Substitutions in a minibinder against a Macrostomum lignano thioredoxin domain

A tyrosine, set in a loop directly before a Cys-Pro-Val-Cys motif, marks one end of the binding site on this thioredoxin domain-containing protein from Macrostomum lignano. The other end is a short helix carrying alanine, arginine and isoleucine, followed by a loop. The effects reported here all come from comparing computer-predicted complexes, so neither structures nor outcomes are measured.

Target sequence: MRANSLLTTAVVSCLLLSIPPASAHPVSHLSGAADPPAAESSGTSVNIIHVNPLQIERDLRDYDTAIVFYYVEYCPVCAQLRPVYAKASYLLQQQQLDETLDGETSSTRRVLAAVNCGANARSCIRTGVTRVPLFKRFRNGGRISEVLRYPRVNAQMLLAAVNA

Starting binder sequence: DEVEEALEIFKLKLGSMYREAKRRGIKVDEDRMISEFLEYLKKEGFEKLEEIKKEVREYMKKQ

Predicted structure:
């Protein structure tokens, strides 16, 4: 018997933070050839939140697992990875929606996040991020981290990492 | 060290773009790039701008 509705409320809270408005914008947000302005665009995200590299535990505290994509605006390799990351975000959103419709009460709270190291370069350096692109996986509300190394990353690999 | 930190910031913000432009043969206005970078550093409170300029030029020459 699933009596703990407060824990399922935490899952719903993840969905509210993780499910963007129905939109095709995630691909265009990450796939632009010209780098978008370094504006605070986290409110328009499609399940990709931008976090402060000095405030990881604050910004990720509600998530059991998070992937963080570190990038700068003028990085060709980063630009090639933006649509890959957007696809991973979309797949995670669909998976979490399916879990909710199936009544899953044990789903972990998961998110794909990003850090703009162009806008936060000093903060990135001071937290040990000296080269981009870089993927890290954070666990336990941002308290545990590891670098994810992929020679040729794809969206399924990122989805698997956030679900592991 | 402020100069070492600034060089790491340059490599992070602009290093991959600069190397890619050089690889593709795209002409880069290096003086403008350096000037804009130094203005960014000035806003961040860096003081040793002339030493940093020298180190950035030296890094760019090796690329």

The 63-residue binder lays its first helix across the site. Its Leu12 sits among target Val72, Cys117, Ala121, Ile125, Arg131 and Val132, and its Lys13 hydrogen bonds to the backbone of target Gly118. Binder Met17 and Glu20 meet target Tyr74 and Pro76, while binder Glu5, Ile9, Glu44 and Phe46 surround target Arg122. Each variant is made from, and compared with, the best design so far, called the working design. All substitutions are in the binder.

Leu12Arg is strongly disfavored by the calculation. Leucine fills a largely nonpolar pocket between target Cys117, Ala121, Ile125 and Val132, and with arginine the model finds no reliable binding arrangement. The likely cause is the cost of burying a long, charged side chain, here close to target Arg131.

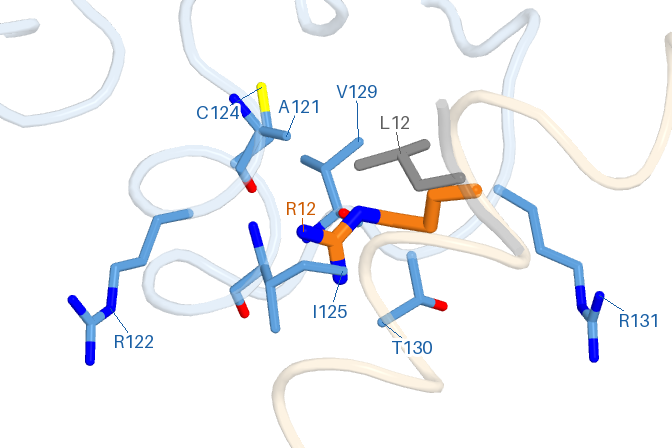
Leu12Arg is overlaid on the earlier pose near target Ala121, Ile125 and Arg131, with the old side chain gray, the new one orange and target residues blue. Throughout, dashed lines are the polar contacts of just the one model drawn; the text goes by what most predictions agree on, which may be fewer bonds.

For Glu8Asn/Ile9Leu, the predicted effect is negative. In the working design, these first-helix residues rest against target Ile125 and Arg122, respectively, but the variant cannot be placed with confidence. Asparagine is shorter and a poorer helix former than glutamate, and leucine branches differently from isoleucine. Either change could be responsible.

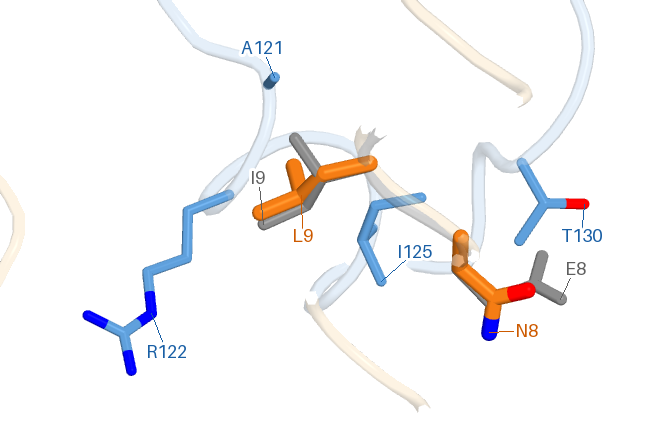
Glu8Asn/Ile9Leu is overlaid on the earlier pose beside target Ala121, Arg122 and Ile125.

With Met17Gly/Tyr59Trp, predicted affinity increases. Methionine leans its side chain on target Tyr74, whereas glycine hydrogen bonds to that residue backbone to backbone. The binder shifts, bringing its Leu14 onto target Tyr74, Ser16 onto Cys75 and Ile9 onto Ile125, while its Glu5 stops lying against Arg122. Removing the side chain plausibly lets the helix approach the loop more closely. Position 59, in the third helix, has no lasting target contact before or after, but its contribution cannot be separated. Both substitutions enter the working design.

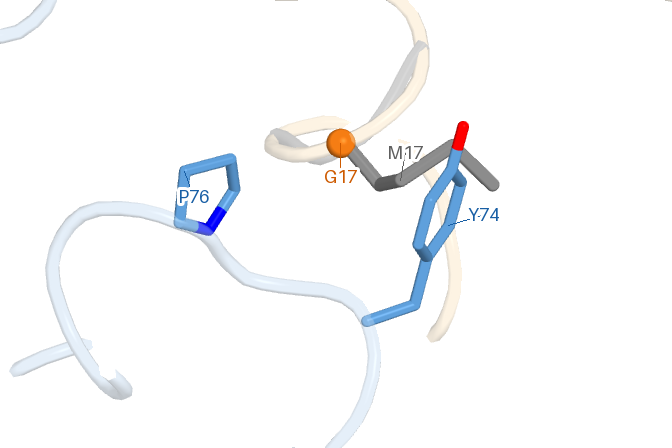
Met17Gly is shown beside target Tyr74 and Pro76, with the old binder overlaid on the new pose.

Ala21His is more likely to bind, by the model. Alanine, one helical turn beyond Gly17, only grazes target Tyr74. Histidine lies against the tyrosine and hydrogen bonds to it as the pose adjusts. A ring with polar nitrogens seems well matched to a partner that is itself both aromatic and polar. His21 is retained.

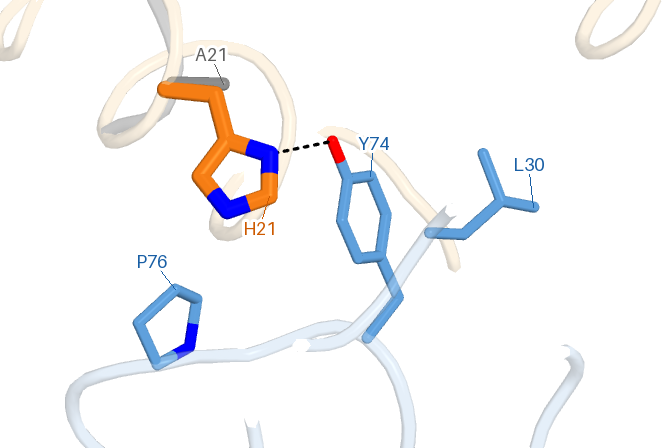
Ala21His is shown with target Leu30, Tyr74 and Pro76, with the old binder overlaid on the new pose.

Glu5Tyr leaves predicted affinity about the same. Near the start of the first helix, a salt bridge to target Arg122 gives way to ring contacts with Arg122 and Ile125, and the backbone of binder Glu44 gains a hydrogen bond to Arg122. The gains and the loss appear to balance, and the working design keeps Glu5.

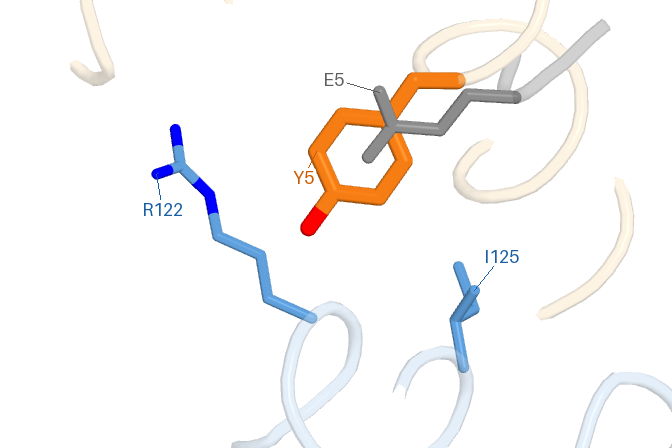
Glu5Tyr is shown next to target Arg122 and Ile125.

The predicted effect of Glu5Met/Leu14Pro is strongly negative. It removes the glutamate paired with target Arg122 and the leucine resting on Tyr74, and no dependable complex emerges. Proline is the likelier cause, since it lacks the backbone NH needed in mid-helix and tyrosine has already replaced Glu5 without penalty, but neither substitution is tested alone.

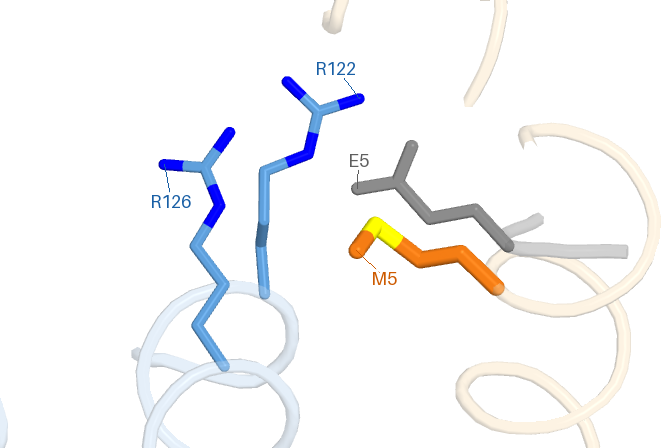
Glu5Met is shown near target Arg122 and Arg126.

The calculation is indifferent to Leu14Val. The smaller valine still contacts target Tyr74, which suggests that this position does not need the full reach of leucine. Leu14 stays.

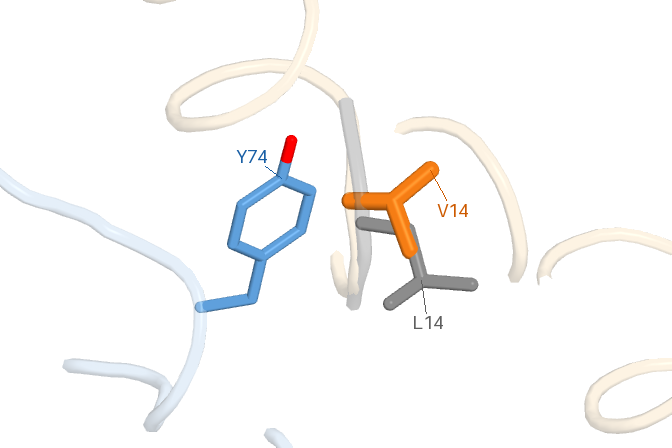
Leu14Val is shown beside target Tyr74.

Glu20Tyr is favored by the calculation. Glutamate, late in the first helix, contacts target Pro76, while tyrosine covers both Pro76 and Val77. These residues form a nonpolar patch at the start of a target helix, which probably suits an aromatic ring better than a carboxylate. Tyr20 joins the working design.

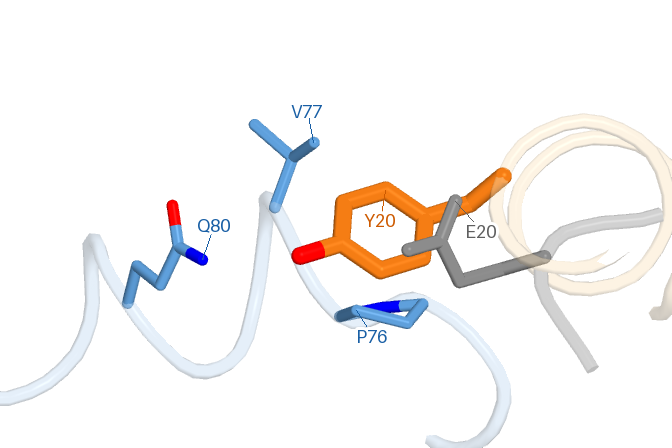
Glu20Tyr is shown with target Pro76, Val77 and Gln80.

With Gly17Gln, predicted affinity decreases sharply. The glutamine side chain meets target Tyr74, but the backbone hydrogen bond disappears and the binder moves. Binder Leu14 leaves Tyr74, His21 loses its hydrogen bond and Tyr20 leaves Val77, and new contacts from binder Ile9 and Glu44 to target Arg122 do not compensate. A side chain here seems to hold the helix away from the loop, supporting a role for glycine in the earlier gain.

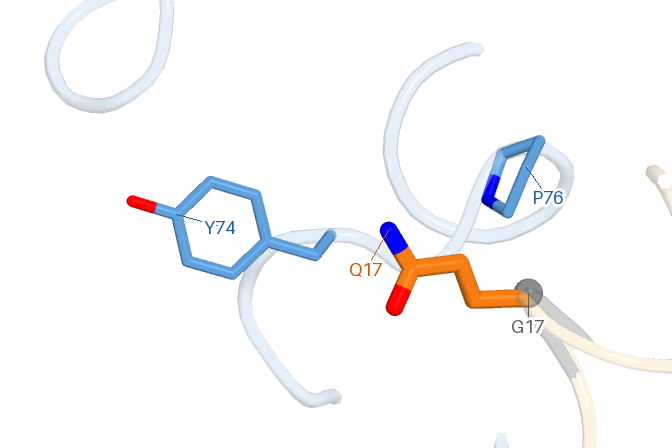
Gly17Gln is shown beside target Tyr74 and Pro76, with the old binder overlaid on the new pose.

Glu44Arg has an essentially neutral predicted effect. Glutamate, in the second helix, forms a salt bridge with target Arg122, whereas arginine makes no persistent target contact. The bridge thus appears dispensable, perhaps because water competes for such charge pairs. The substitution is not adopted.

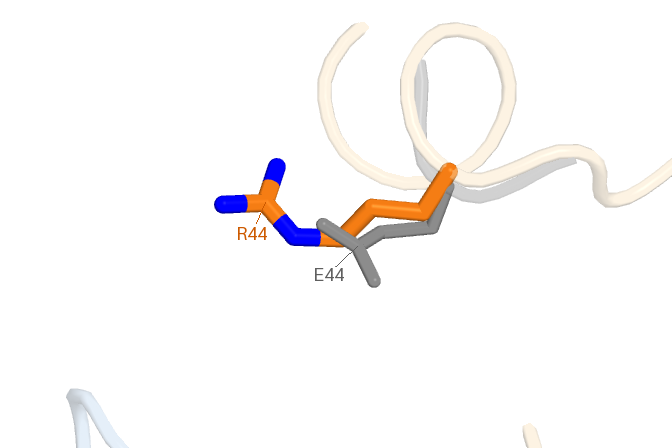
Glu44Arg is shown with the old binder overlaid on the new pose and no target residue close enough to draw.

Leu12Glu is far less likely to bind, by the model. Leucine is now enclosed by target Cys117, Ala121, Ile125, Thr130, Arg131 and Val132, and with glutamate the binder has no well-defined position. Since both charges fare badly, the pocket appears to reject buried charge of either sign, despite the neighboring Arg131.

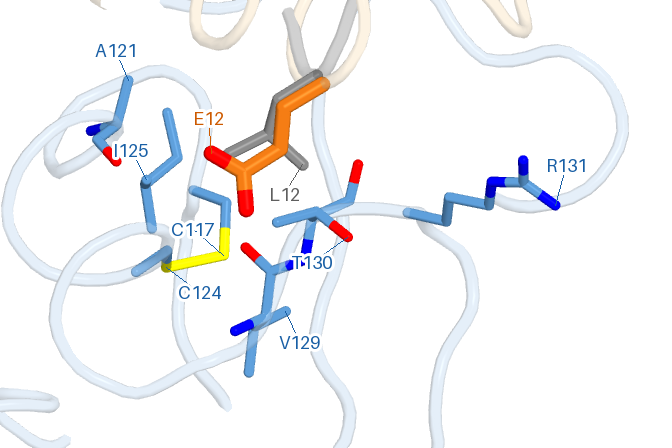
Leu12Glu is overlaid on the earlier pose among target Cys117, Ala121, Ile125 and Arg131.

Predicted affinity hardly moves with Leu14Met. Like leucine and valine, methionine rests on target Tyr74, so the position seems to accept varied nonpolar side chains that leave the helix intact. The working design is unchanged.

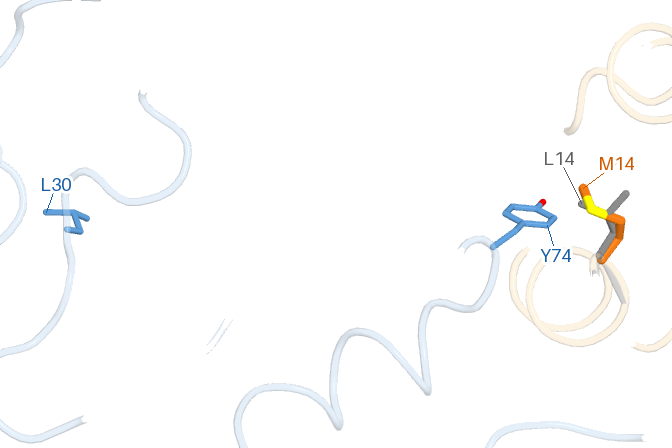
Leu14Met is shown near target Leu30 and Tyr74.

Glu8Lys/Trp59Tyr is heavily disfavored by the calculation. Glutamate only brushes target Ile125 and Thr130, lysine settles against Ile125, and position 59 remains without a stable target contact. The binder shifts, linking its Glu5 to target Arg126 and Ile9 to Arg122, but separating Leu14 from Tyr74, Ser16 from Cys75 and Tyr20 from Val77. Lysine may be unwelcome near the target's arginines, or Trp59 may support the binder's fold. The contacts do not distinguish these explanations.

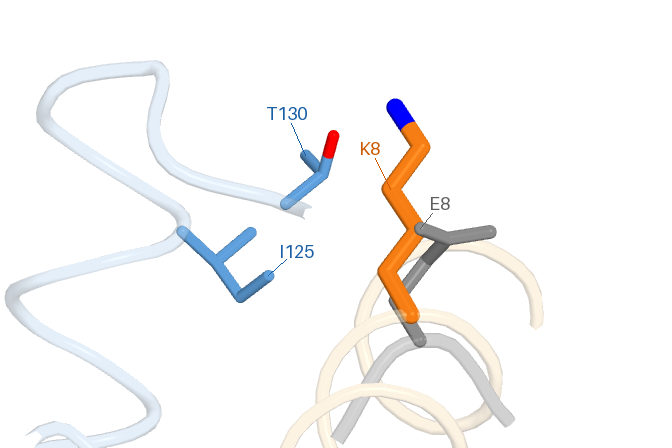
Glu8Lys is shown beside target Ile125 and Thr130.

Phe46Tyr is about as likely to bind as the working design, by the model. This loop residue exchanges ring contact with target Arg122 for a hydrogen bond to it, while binder Glu5 loses its salt bridge to the same arginine. One polar partner appears simply to replace another, and Phe46 is kept.

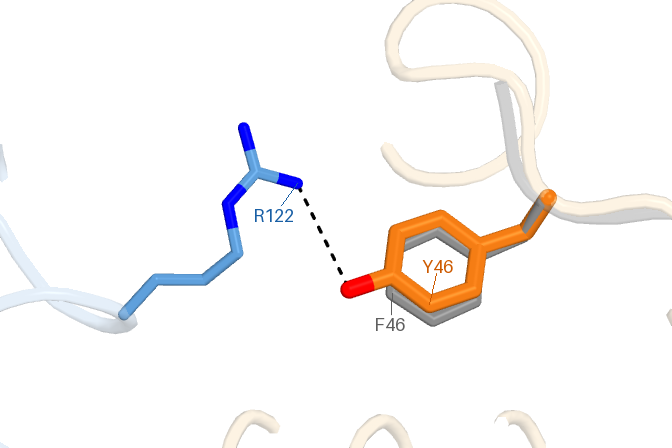
Phe46Tyr is shown next to target Arg122, with the old binder overlaid on the new pose.

For Lys13Tyr/Gly17Trp, predicted affinity decreases greatly. Lysine hydrogen bonds to the backbone of target Gly118 and contacts Ala121, whereas tyrosine bonds to the backbone of Pro26 and lies against Pro26 and Gly118. Tryptophan forfeits glycine's backbone bond and only skims target Tyr74 and Pro76. Binder Glu8 gains contact with target Ile125 in the shifted pose, but Leu14, Tyr20 and His21 suffer the same losses as with Gly17Gln. Bulk at position 17 could therefore explain the result, leaving the effect of Tyr13 unknown.

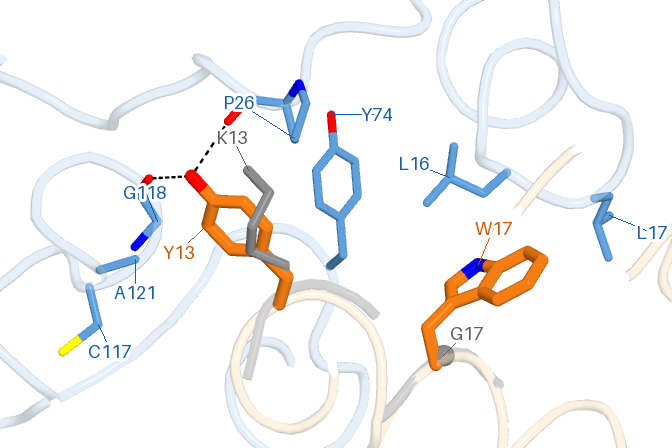
Lys13Tyr/Gly17Trp is shown near target Pro26, Tyr74, Gly118 and Ala121, with the old binder overlaid on the new pose.

Lys43Arg produces no clear predicted effect. The pose shifts, but neither side chain at this second-helix position engages the target consistently, and the charge is conserved. Lys43 remains.

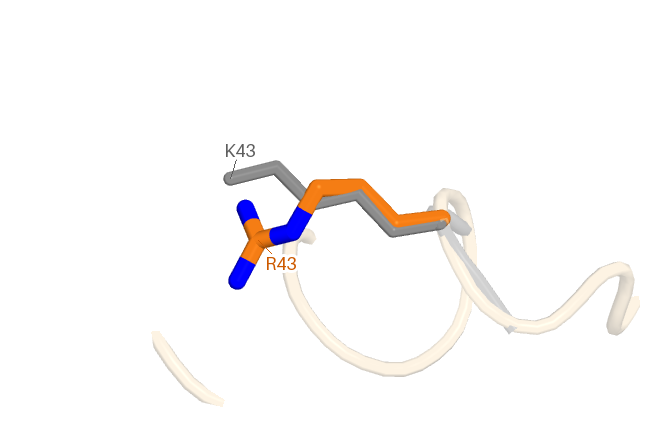
Lys43Arg is shown with the old binder overlaid on the new pose and no target residue within drawing range.

Ile9Ala/Leu12Ile has a large negative predicted effect. Isoleucine at position 9 covers target Ala121 and Ile125, whereas alanine scarcely reaches Ile125. At position 12, isoleucine stays in the pocket as the binder shifts, gaining target Val129 but losing Arg131 and Val132. Lost nonpolar surface at position 9 and altered branching at position 12 may both contribute, although neither is isolated.

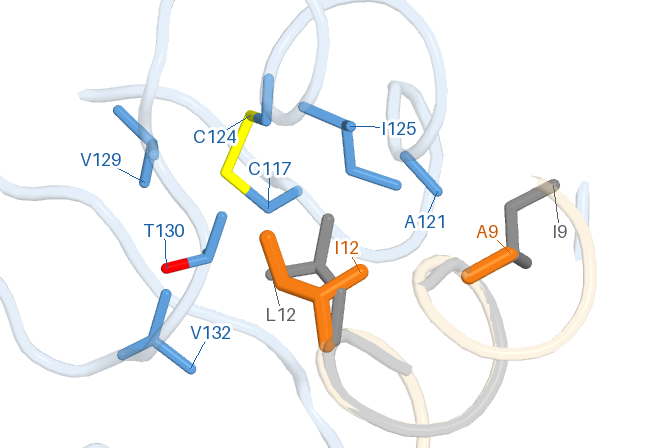
Ile9Ala/Leu12Ile is shown among target Ala121, Ile125, Val129 and Val132, with the old binder overlaid on the new pose.

By the model, Gly17Met/His21Leu is much less likely to bind. Glycine and histidine both hydrogen bond to target Tyr74, and their replacements yield no trustworthy pose. Methionine restores the starting bulk at position 17 and leucine has no side-chain group for hydrogen bonding, so either could weaken the hold on this loop.

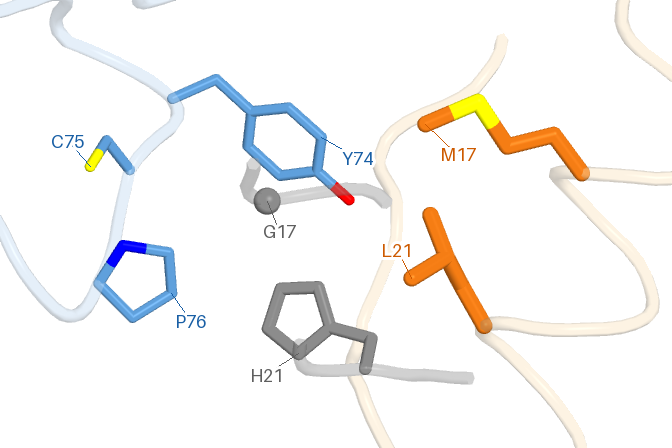
Gly17Met/His21Leu is overlaid on the earlier pose beside target Tyr74, Cys75 and Pro76.

The best design overall carries Met17Gly/Glu20Tyr/Ala21His/Tyr59Trp. The calculation favors it strongly over the starting binder and models its interface with confidence.

Final binder sequence: DEVEEALEIFKLKLGSGYRYHKRRGIKVDEDRMISEFLEYLKKEGFEKLEEIKKEVREWMKKQ

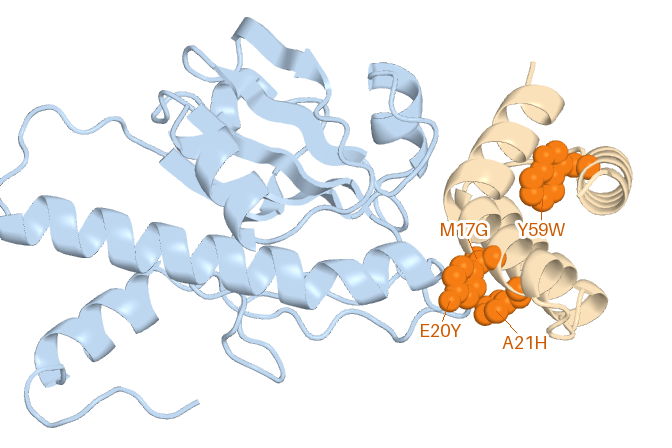
The final complex is shown with the target pale blue, the binder pale orange and side chains that differ from the start as orange spheres.

Against this target, the predictions favor a helix anchored in the nonpolar pocket and drawn close to the Tyr74 loop. They favor leucine at binder position 12, supported by isoleucine at 9, against target Ala121 and Ile125. At target Tyr74, they favor glycine at binder position 17 for backbone pairing, histidine at 21 for ring contact and a hydrogen bond, and leucine, valine or methionine at 14. Tyrosine at binder position 20 suits target Pro76 and Val77. Binder Glu8, Lys13 and Trp59 are prudent to keep, although none is tested alone, while positions 5, 44 and 46 around target Arg122 each tolerate a change. The predictions argue against charge at position 12, large side chains at 17 and, less certainly, proline within the binding helix.